Biochemist: The target is a DUF309 domain-containing protein from Acidobacteriota, possibly just one domain of it.

Its sequence is: MTANEQFQRGVALFNAHKFFEAHEAWEELWLLEPEPEKTFLQGLIQLAAAFHHYRRGNSRGAKSLLAAGLAKLERFPSRHRGLALEELRAQAAAWVLWLGGKDGRHPPPRPEVRVLSAKGGHPSRAVPEKMKPRKRRR

The starting binder is this nanobody: QVQLQESGGGLVQPGGSLRLSCAASGSTSHINDMGWYRQAPGKQRELVAAIDKFGTADYADSVKGRFTISRDNAKNTVYLQMNSLKPEDTAVYYCTADDWKRDKIYWGQGTQVTVSS

In silico complex, binder last:
């Protein structure tokens, strides 16, 4: 499997909300890639890990990992490695705010990282279905 | 499976320091987060600190600024540096390793930390 195929497999898994599997796919690539892409992959890996924690009822850990991942991704252009990265960063920022808030608002839509078209179009996407935390309180 | 070996607990005066260590062995390839929990007599077990493979740490509010978690991935070992210890930090401290593939958190046997004059 080429590096690009491995990268795109992680994207597909993340968008299917298989966050553990996305984390694993990108981590395998992260082990082999040099900077600055190593930091970019770390950012994506931490976003996947954050949502995995969230689904397991660990909102505190999810917020910490989202914030760390977002900080890494903010070092990169709005379009990077074939992704609409600014859209992903905006989603992550909304989740960080929601996880840190005390207002009881609905969670943001499920996360999705959009793959840019080779034709250079600006595809619009419908807002994903809202995602609620799993209730696994002690 | 995964075995966790803790060390570094003991008795210390208020304001003192201790460094806990915990080494993971066995089937460690799927361990993601490592961390420390503590339990004082009559209280619920609580998170102290957790750390991911990249060194991103999460701390309980009660220990922020005093405790530092760190990790050596080559040794599968997690450390907890505890500074400015208070009597309220007295507890059994448990090492944890979170295996996401098996959906299982492994626990050490615990090490006693006592902060007393």
């Amino acid at each position: 499997m080429t590096a690009n195929e491995q990268f795109q497999r992680g994207v597909a898994l993340f968008n299917a909300h298989k966050f553990f599997e996305a984390h694993e796919a990108w981590e395998e690539l992260w082990l082999l890639e040099p900077e600055p892409e190593k930091t970019f992959l770390q950012g994506l890996i931490q976003l996947a890990a954050a949502f995995h924690h969230y689904r397991r009822g660990n909102s505190r850990g999810a917020k910490s990992l989202l914030a760390a991942g977002l900080a890494k991704l903010e070092r990169f252009p709005s379009r990077h490695r074939g992704l609409a990265l600014e859209e992903l960063r905006a989603q992550a920022a909304a989740w960080v705010l929601w996880l840190g808030g005390k207002d009881g608002r609905h969670p943001p839509p499920r996360p999705e990282v959009r793959v840019l078209s080779a034709k250079g179009g600006h595809p619009s996407r419908a807002v994903p279905e809202k995602m609620k935390p799993r209730k696994r309180r002690r | 499976q995964v075995q966790l070996q803790e060390s570094g607990g003991g008795l210390v005066q208020p304001g003192g320091s201790l460094r806990l260590s915990c080494a993971a062995s066995g089937s460690t390839s799927h361990i993601n987060d490592m961390g420390w929990y503590r339990q004082a007599p009559g209280k619920q077990r609580e998170l102290v600190a957790a750390i991911d493979k990249f060194g991103t740490a999460d701390y309980a509010d009660s220990v922020k600024g005093r405790f530092t978690i760190s990790r050596d991935n080559a040794k599968n070992t997690v450390y907890l540096q505890m500074n400015s210890l208070k009597p309220e930090d007295t507890a059994v401290y448990y090492c944890t390793a979170d295996d996401w593939k098996r959906d299982k958190i492994y626990w050490g046997q615990g090490t006693q930390v006592t902060v007393s004059s």

Where is the binding site?

Structural biologist: It lies mostly on helices. Target F20, H23, A49, H52 and H53 form one patch, and W30, Q42, I45 and Q46 another, while E24, E27, R56 and R60 supply charges. All the structures and binding changes here are computed, not measured. Numbering runs sequentially along each chain, without an antibody scheme, and each round edits the best design so far, the parent.

Biochemist: In the first round, is binding impaired by F54Y/W100D?

Structural biologist: Yes, it's predicted to be severely impaired. In the parent, F54 in CDR2 rests against the target's W30 patch, and W100 in CDR3 covers the F20 patch. The variant can't be placed reliably. Adding a hydroxyl to one ring and replacing the other with a small acid could each spoil the packing.

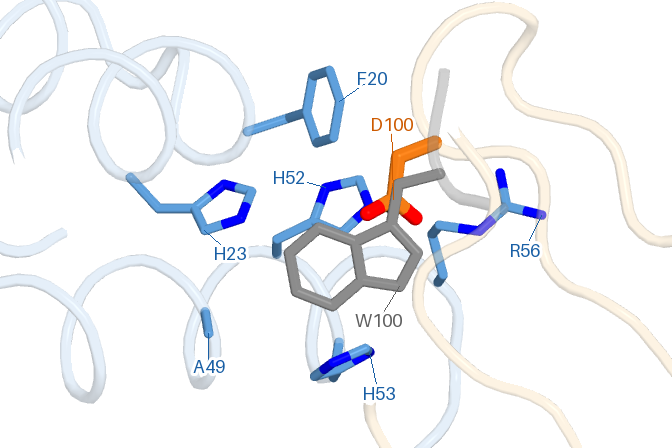
W100D is shown with the old side chain gray, the new one orange, and target F20, H23, A49, H52, H53 and R56 blue. Here and below, any dashes link polar atoms that lie close in one sampled model; a bond that most other predictions lack is treated as absent in the text.

Biochemist: Is H30R/D52E likely to gain or lose affinity?

Structural biologist: Likely neither; predicted affinity holds, and the parent stays. R30 in CDR1 gains a salt bridge to target E24. E52 in CDR2 still touches target L65 but loses the hydrogen bond to Q46. Binder D58 and D61 also let go of target S64 and R60, respectively, so gains and losses may cancel.

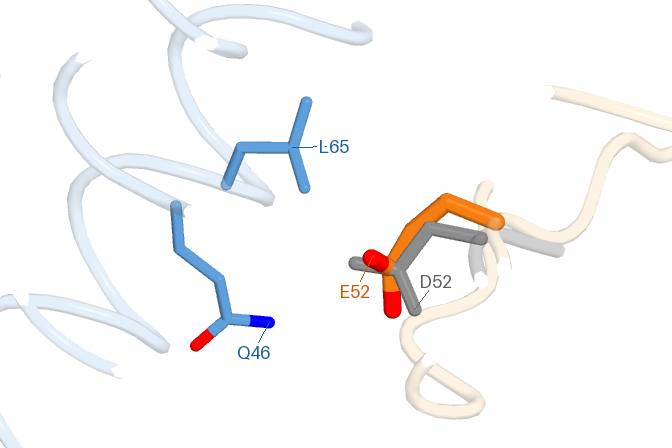
D52E is shown with target Q46 and L65.

Biochemist: Does F54N/Y59F, both in CDR2, improve complementarity?

Structural biologist: No, modelled binding worsens greatly, and no dependable complex emerges. The parent's Y59 bonds to target R60 through its backbone, which phenylalanine could also do. That makes losing the F54 ring the likelier cause, though the pair doesn't isolate it.

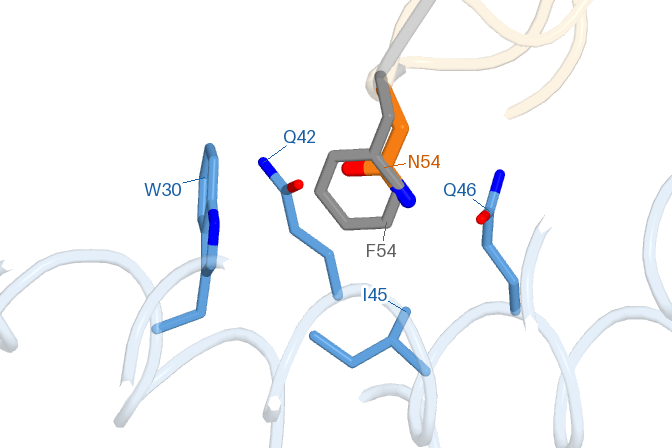
F54N is overlaid on the parent's pose beside target W30, Q42, I45 and Q46.

Biochemist: Does K53H bind less or more avidly than the parent?

Structural biologist: Far less avidly, by prediction. K53 in CDR2 lies against target E27 and forms a salt bridge with it. The variant's placement is uncertain, but histidine, shorter and mostly neutral, probably can't sustain that pairing.

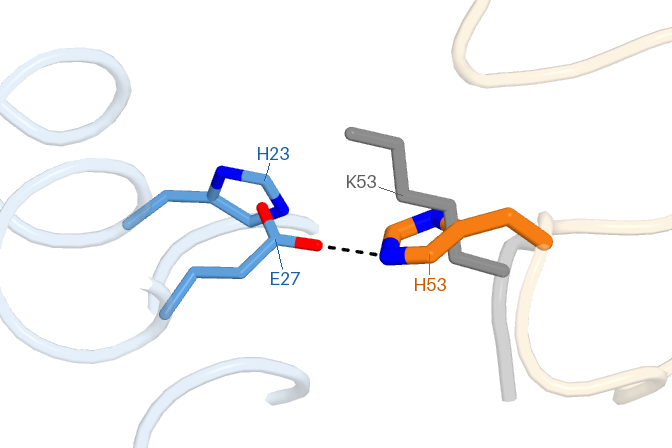
K53H is shown with target H23 and E27.

Biochemist: Is binding impaired by D98I/W100H, both in CDR3?

Structural biologist: Yes, heavily, in the prediction. The edits remove the charge that pairs binder D98 with target R56 and put a smaller, more polar ring where W100 covers the F20 patch. Either could matter, and the new contacts can't be trusted.

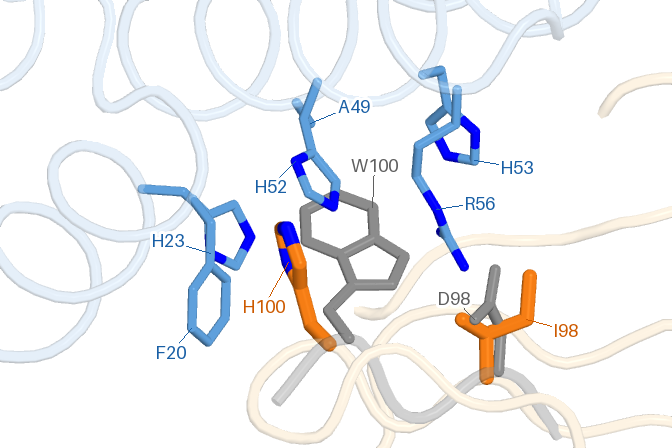
D98I/W100H is overlaid on the parent's pose near target F20, H23, H52, H53 and R56.

Biochemist: Assess whether F54L/D98Y is likely to gain or lose affinity.

Structural biologist: It's expected to lose a great deal, with no convincing bound arrangement. Leucine stays hydrophobic but lacks the flat ring that meets the target's W30 patch, and tyrosine can't replace the salt bridge to target R56. The two effects aren't separable here.

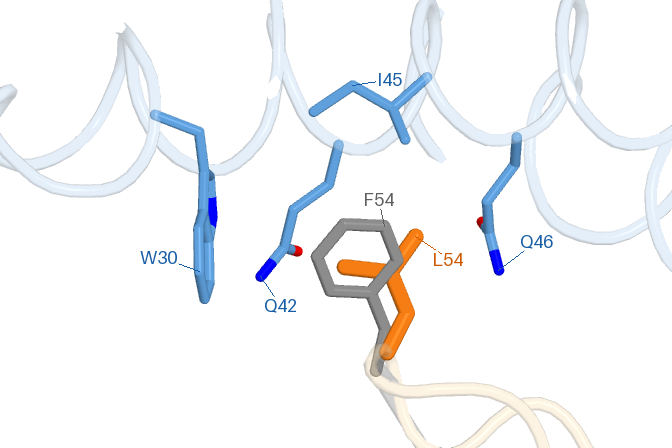
F54L is overlaid on the parent's pose beside target W30, Q42, I45 and Q46.

Biochemist: Does D33F, in CDR1, improve the fit at the interface?

Structural biologist: Yes, predicted binding improves, and this becomes the parent. D33 hydrogen-bonds to target H53, whereas F33 lies against H53, G61 and L65. Binder N32 now engages target H53, and framework L47 meets target R60, although some contacts with target Q46 and S64 go. I infer that this spot prefers nonpolar packing to an acid, which is costly to strip of water.

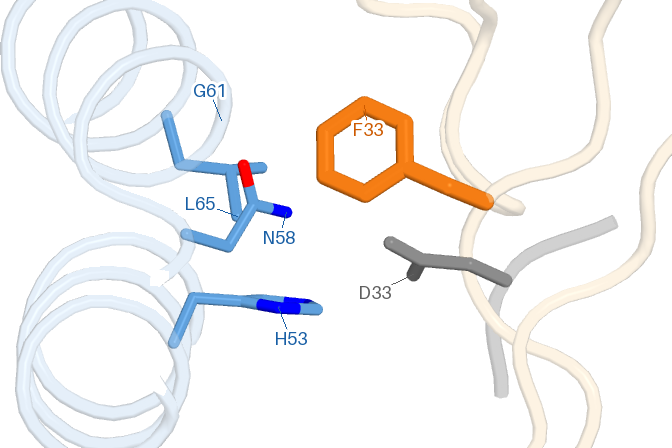
D33F is shown with target H53, N58, G61 and L65.

Biochemist: Does F54P/D103N bind less or more avidly than that parent?

Structural biologist: Much less avidly, as modelled, and its position is unresolved. Proline removes the ring touching target Q42 and I45 and may distort CDR2. In CDR3, asparagine removes the charge behind D103's salt bridge to target R56.

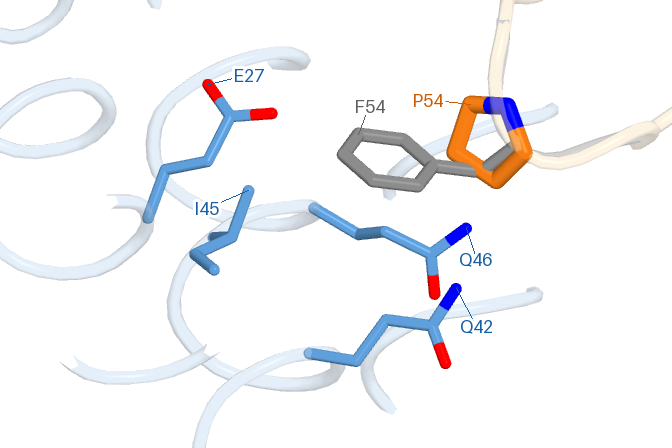
F54P is overlaid on the parent's pose beside target E27, Q42, I45 and Q46.

Biochemist: Is binding impaired by N32Y/D103G?

Structural biologist: Yes, computed binding falls sharply. The parent's N32, in CDR1, hydrogen-bonds to target H53, where tyrosine may be too bulky, and glycine gives up the salt bridge to target R56. Without a trustworthy complex, both explanations are tentative.

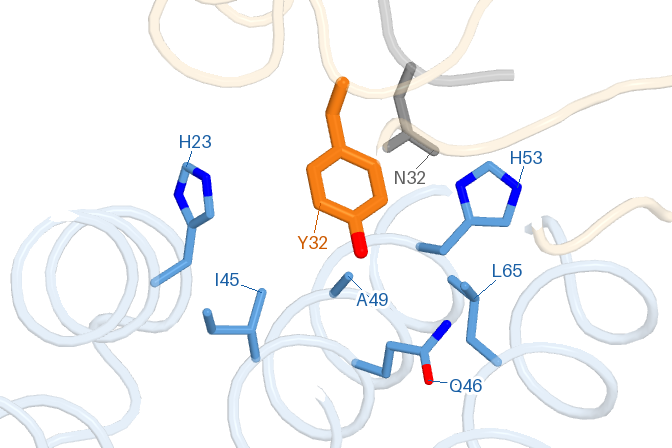
N32Y is shown with target H23, I45, Q46, A49, H53 and L65.

Biochemist: Is D58Y/W100M likely to gain or lose affinity?

Structural biologist: It's predicted to gain a great deal, and becomes the parent. In CDR2, Y58 trades the salt bridge with target R60 for a hydrogen bond to target N58 and packing along R60, G61 and S64. M100 keeps tryptophan's contacts with target F20, H23, A49 and H52, but leaves H53 and R56. Binder H30 reaches target F20, and D52 and F54 regain target Q46, while Y59 loses its bond to R60. Flexible methionine may let the loops settle better, but this round can't apportion credit.

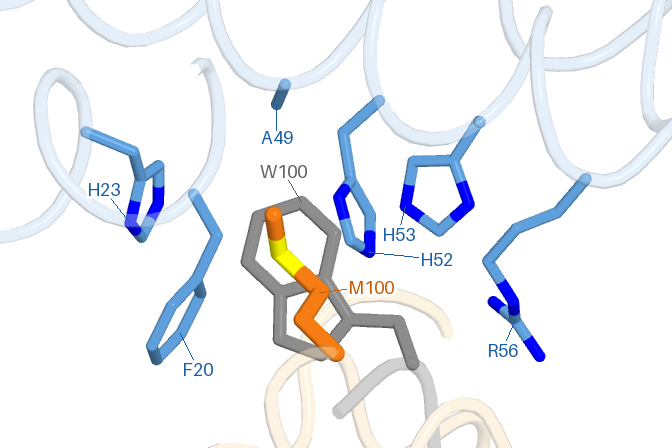
W100M is shown with target F20, H23, A49, H52, H53 and R56.

Biochemist: Does F54M improve complementarity?

Structural biologist: No, predicted binding worsens drastically, leaving no reliable placement. F54 touches target W30, Q42, I45 and Q46 in the parent. This lone edit suggests that hydrophobicity isn't enough there, and that the patch favors the rigid ring.

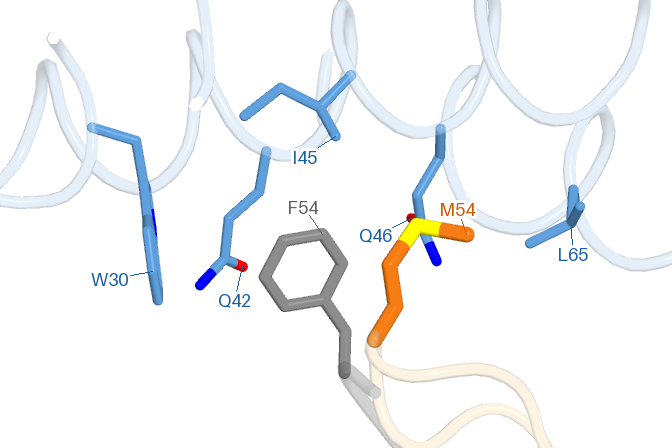
F54M is overlaid on the parent's pose beside target W30, Q42, I45, Q46 and L65.

Biochemist: Does F33E/K104E bind less or more avidly?

Structural biologist: Far less avidly, in the model. E33 only grazes target H53 and L65, where phenylalanine sits snugly, while position 104 in CDR3 hardly meets target R56 either way. Contacts shift elsewhere too: binder H30 leaves target F20, and D61 pairs with target R60. Lost nonpolar packing at 33 is a plausible cause, though the charge reversal may contribute.

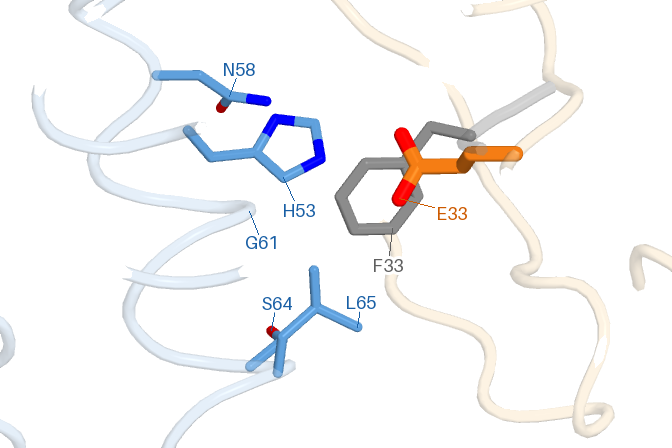
F33E is shown with target H53, N58, G61, S64 and L65.

Biochemist: Is binding impaired by Y58N/D99T?

Structural biologist: Yes, the predicted loss is large. The binder's new asparagine still touches target R60 and S64 but loses G61 and the hydrogen bond to target N58. In CDR3, T99 gains a backbone hydrogen bond to target R56, which D99 only brushes. Removing an acid near that arginine may hurt, but the contacts don't fully explain so large a drop.

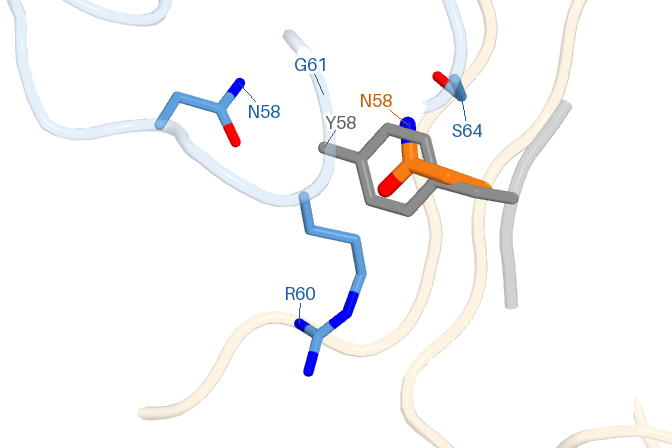
Binder edit Y58N is shown with target N58, R60, G61 and S64.

Biochemist: Assess whether F33I/Y58D is likely to gain or lose affinity.

Structural biologist: It's expected to gain, and both edits carry forward. I33 keeps only target H53 from phenylalanine's contacts. The restored D58 exchanges tyrosine's broader packing for the salt bridge to target R60, and binder Y59 recovers its backbone bond there. Better pairing with that arginine may outweigh the lost packing, though neither edit is isolated.

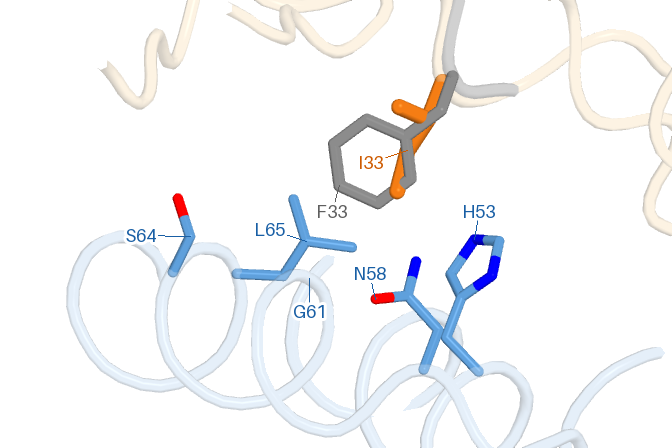
F33I is shown with target H53, N58, G61, S64 and L65.

Biochemist: Does T56S/Y59F, in CDR2, improve the fit?

Structural biologist: No, modelled binding is essentially unchanged, so the parent stays. S56 keeps the hydrogen bond to target Q46 while losing contact with A68, and F59 keeps the backbone bond to target R60. The threonine methyl and tyrosine hydroxyl both seem dispensable.

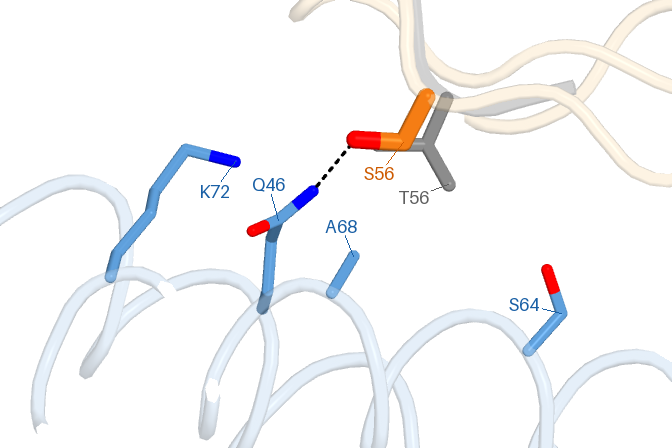
T56S is shown with target Q46, S64, A68 and K72.

Biochemist: Does M100W bind less or more avidly than the parent?

Structural biologist: Much less avidly, by prediction. Tryptophan keeps methionine's contacts and adds target H53, yet binder H30 loses target F20 and E24, and binder K53 loses its hydrogen bond to target H23. The bulkier ring may unsettle the surrounding interface. This single edit does show a computed preference for methionine in this parent.

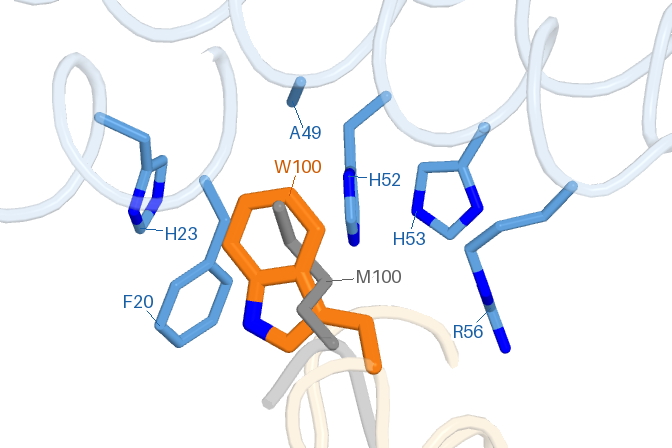
M100W is shown with target F20, H23, A49, H52, H53 and R56.

Biochemist: Is binding impaired by I33N/D103W?

Structural biologist: Yes, it's predicted to suffer badly, with no clear way of binding. Asparagine makes the side chain facing target H53 polar. Tryptophan puts bulk in place of D103, which hydrogen-bonds to target H52 and pairs with R56. Either could be responsible.

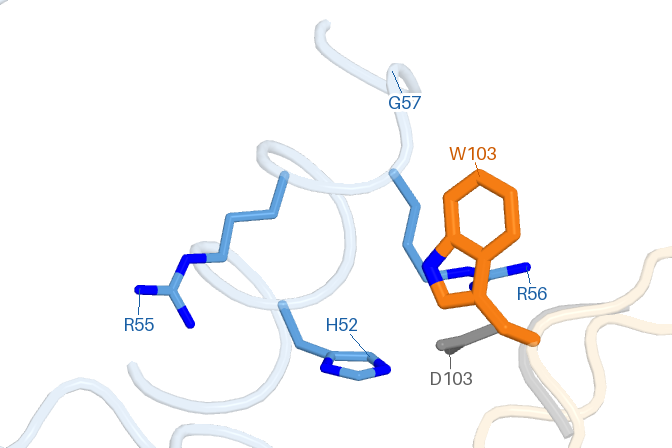
D103W is overlaid on the parent's pose beside target H52, R55, R56 and G57.

Biochemist: Is F54E likely to gain or lose affinity?

Structural biologist: It's expected to lose heavily. The variant's contacts are uncertain, but glutamate replaces the ring against target W30, Q42, I45 and Q46 with a charge that is probably costly to bury.

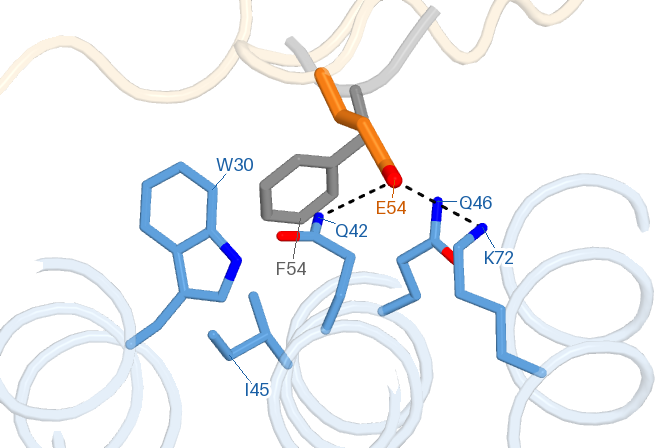
F54E is shown with target W30, Q42, I45, Q46 and K72.

Biochemist: Which design comes out best overall?

Structural biologist: The parent from the F33I/Y58D round, which has a confidently modelled interface and is predicted to bind far better than the start. Because position 58 returns to aspartate, its net edits are D33I/W100M.

Its sequence is: QVQLQESGGGLVQPGGSLRLSCAASGSTSHINIMGWYRQAPGKQRELVAAIDKFGTADYADSVKGRFTISRDNAKNTVYLQMNSLKPEDTAVYYCTADDMKRDKIYWGQGTQVTVSS

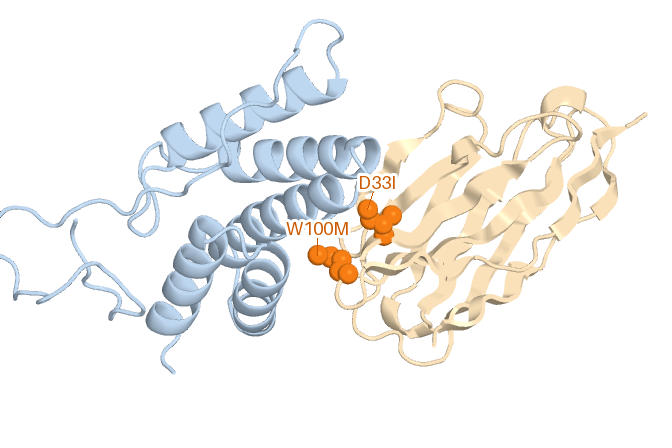
The final complex is shown with the target pale blue, the binder pale orange, and the D33I/W100M side chains as orange spheres.

Biochemist: So what does this target want from a binder?

Structural biologist: The predictions favor nonpolar packing from phenylalanine at binder position 54 against the W30 patch, methionine at 100 against the F20 patch, and isoleucine or phenylalanine at 33 against target H53.

Around those, they favor matched charges: binder K53 for target E27, and D98 and D103 for target R56, although those aspartates change only alongside other edits. Near target R60, binder position 58 can be aspartate or tyrosine, and 59 contributes through its backbone. Target Q46 takes hydrogen bonds from binder D52 and a small hydroxyl side chain at 56.

They argue against replacing F54, even with another hydrophobic residue, putting histidine at 53, or restoring tryptophan at 100. Less directly, they disfavor acidic or polar side chains at 33 and 100, asparagine at 58, and removing the acids that face target R56.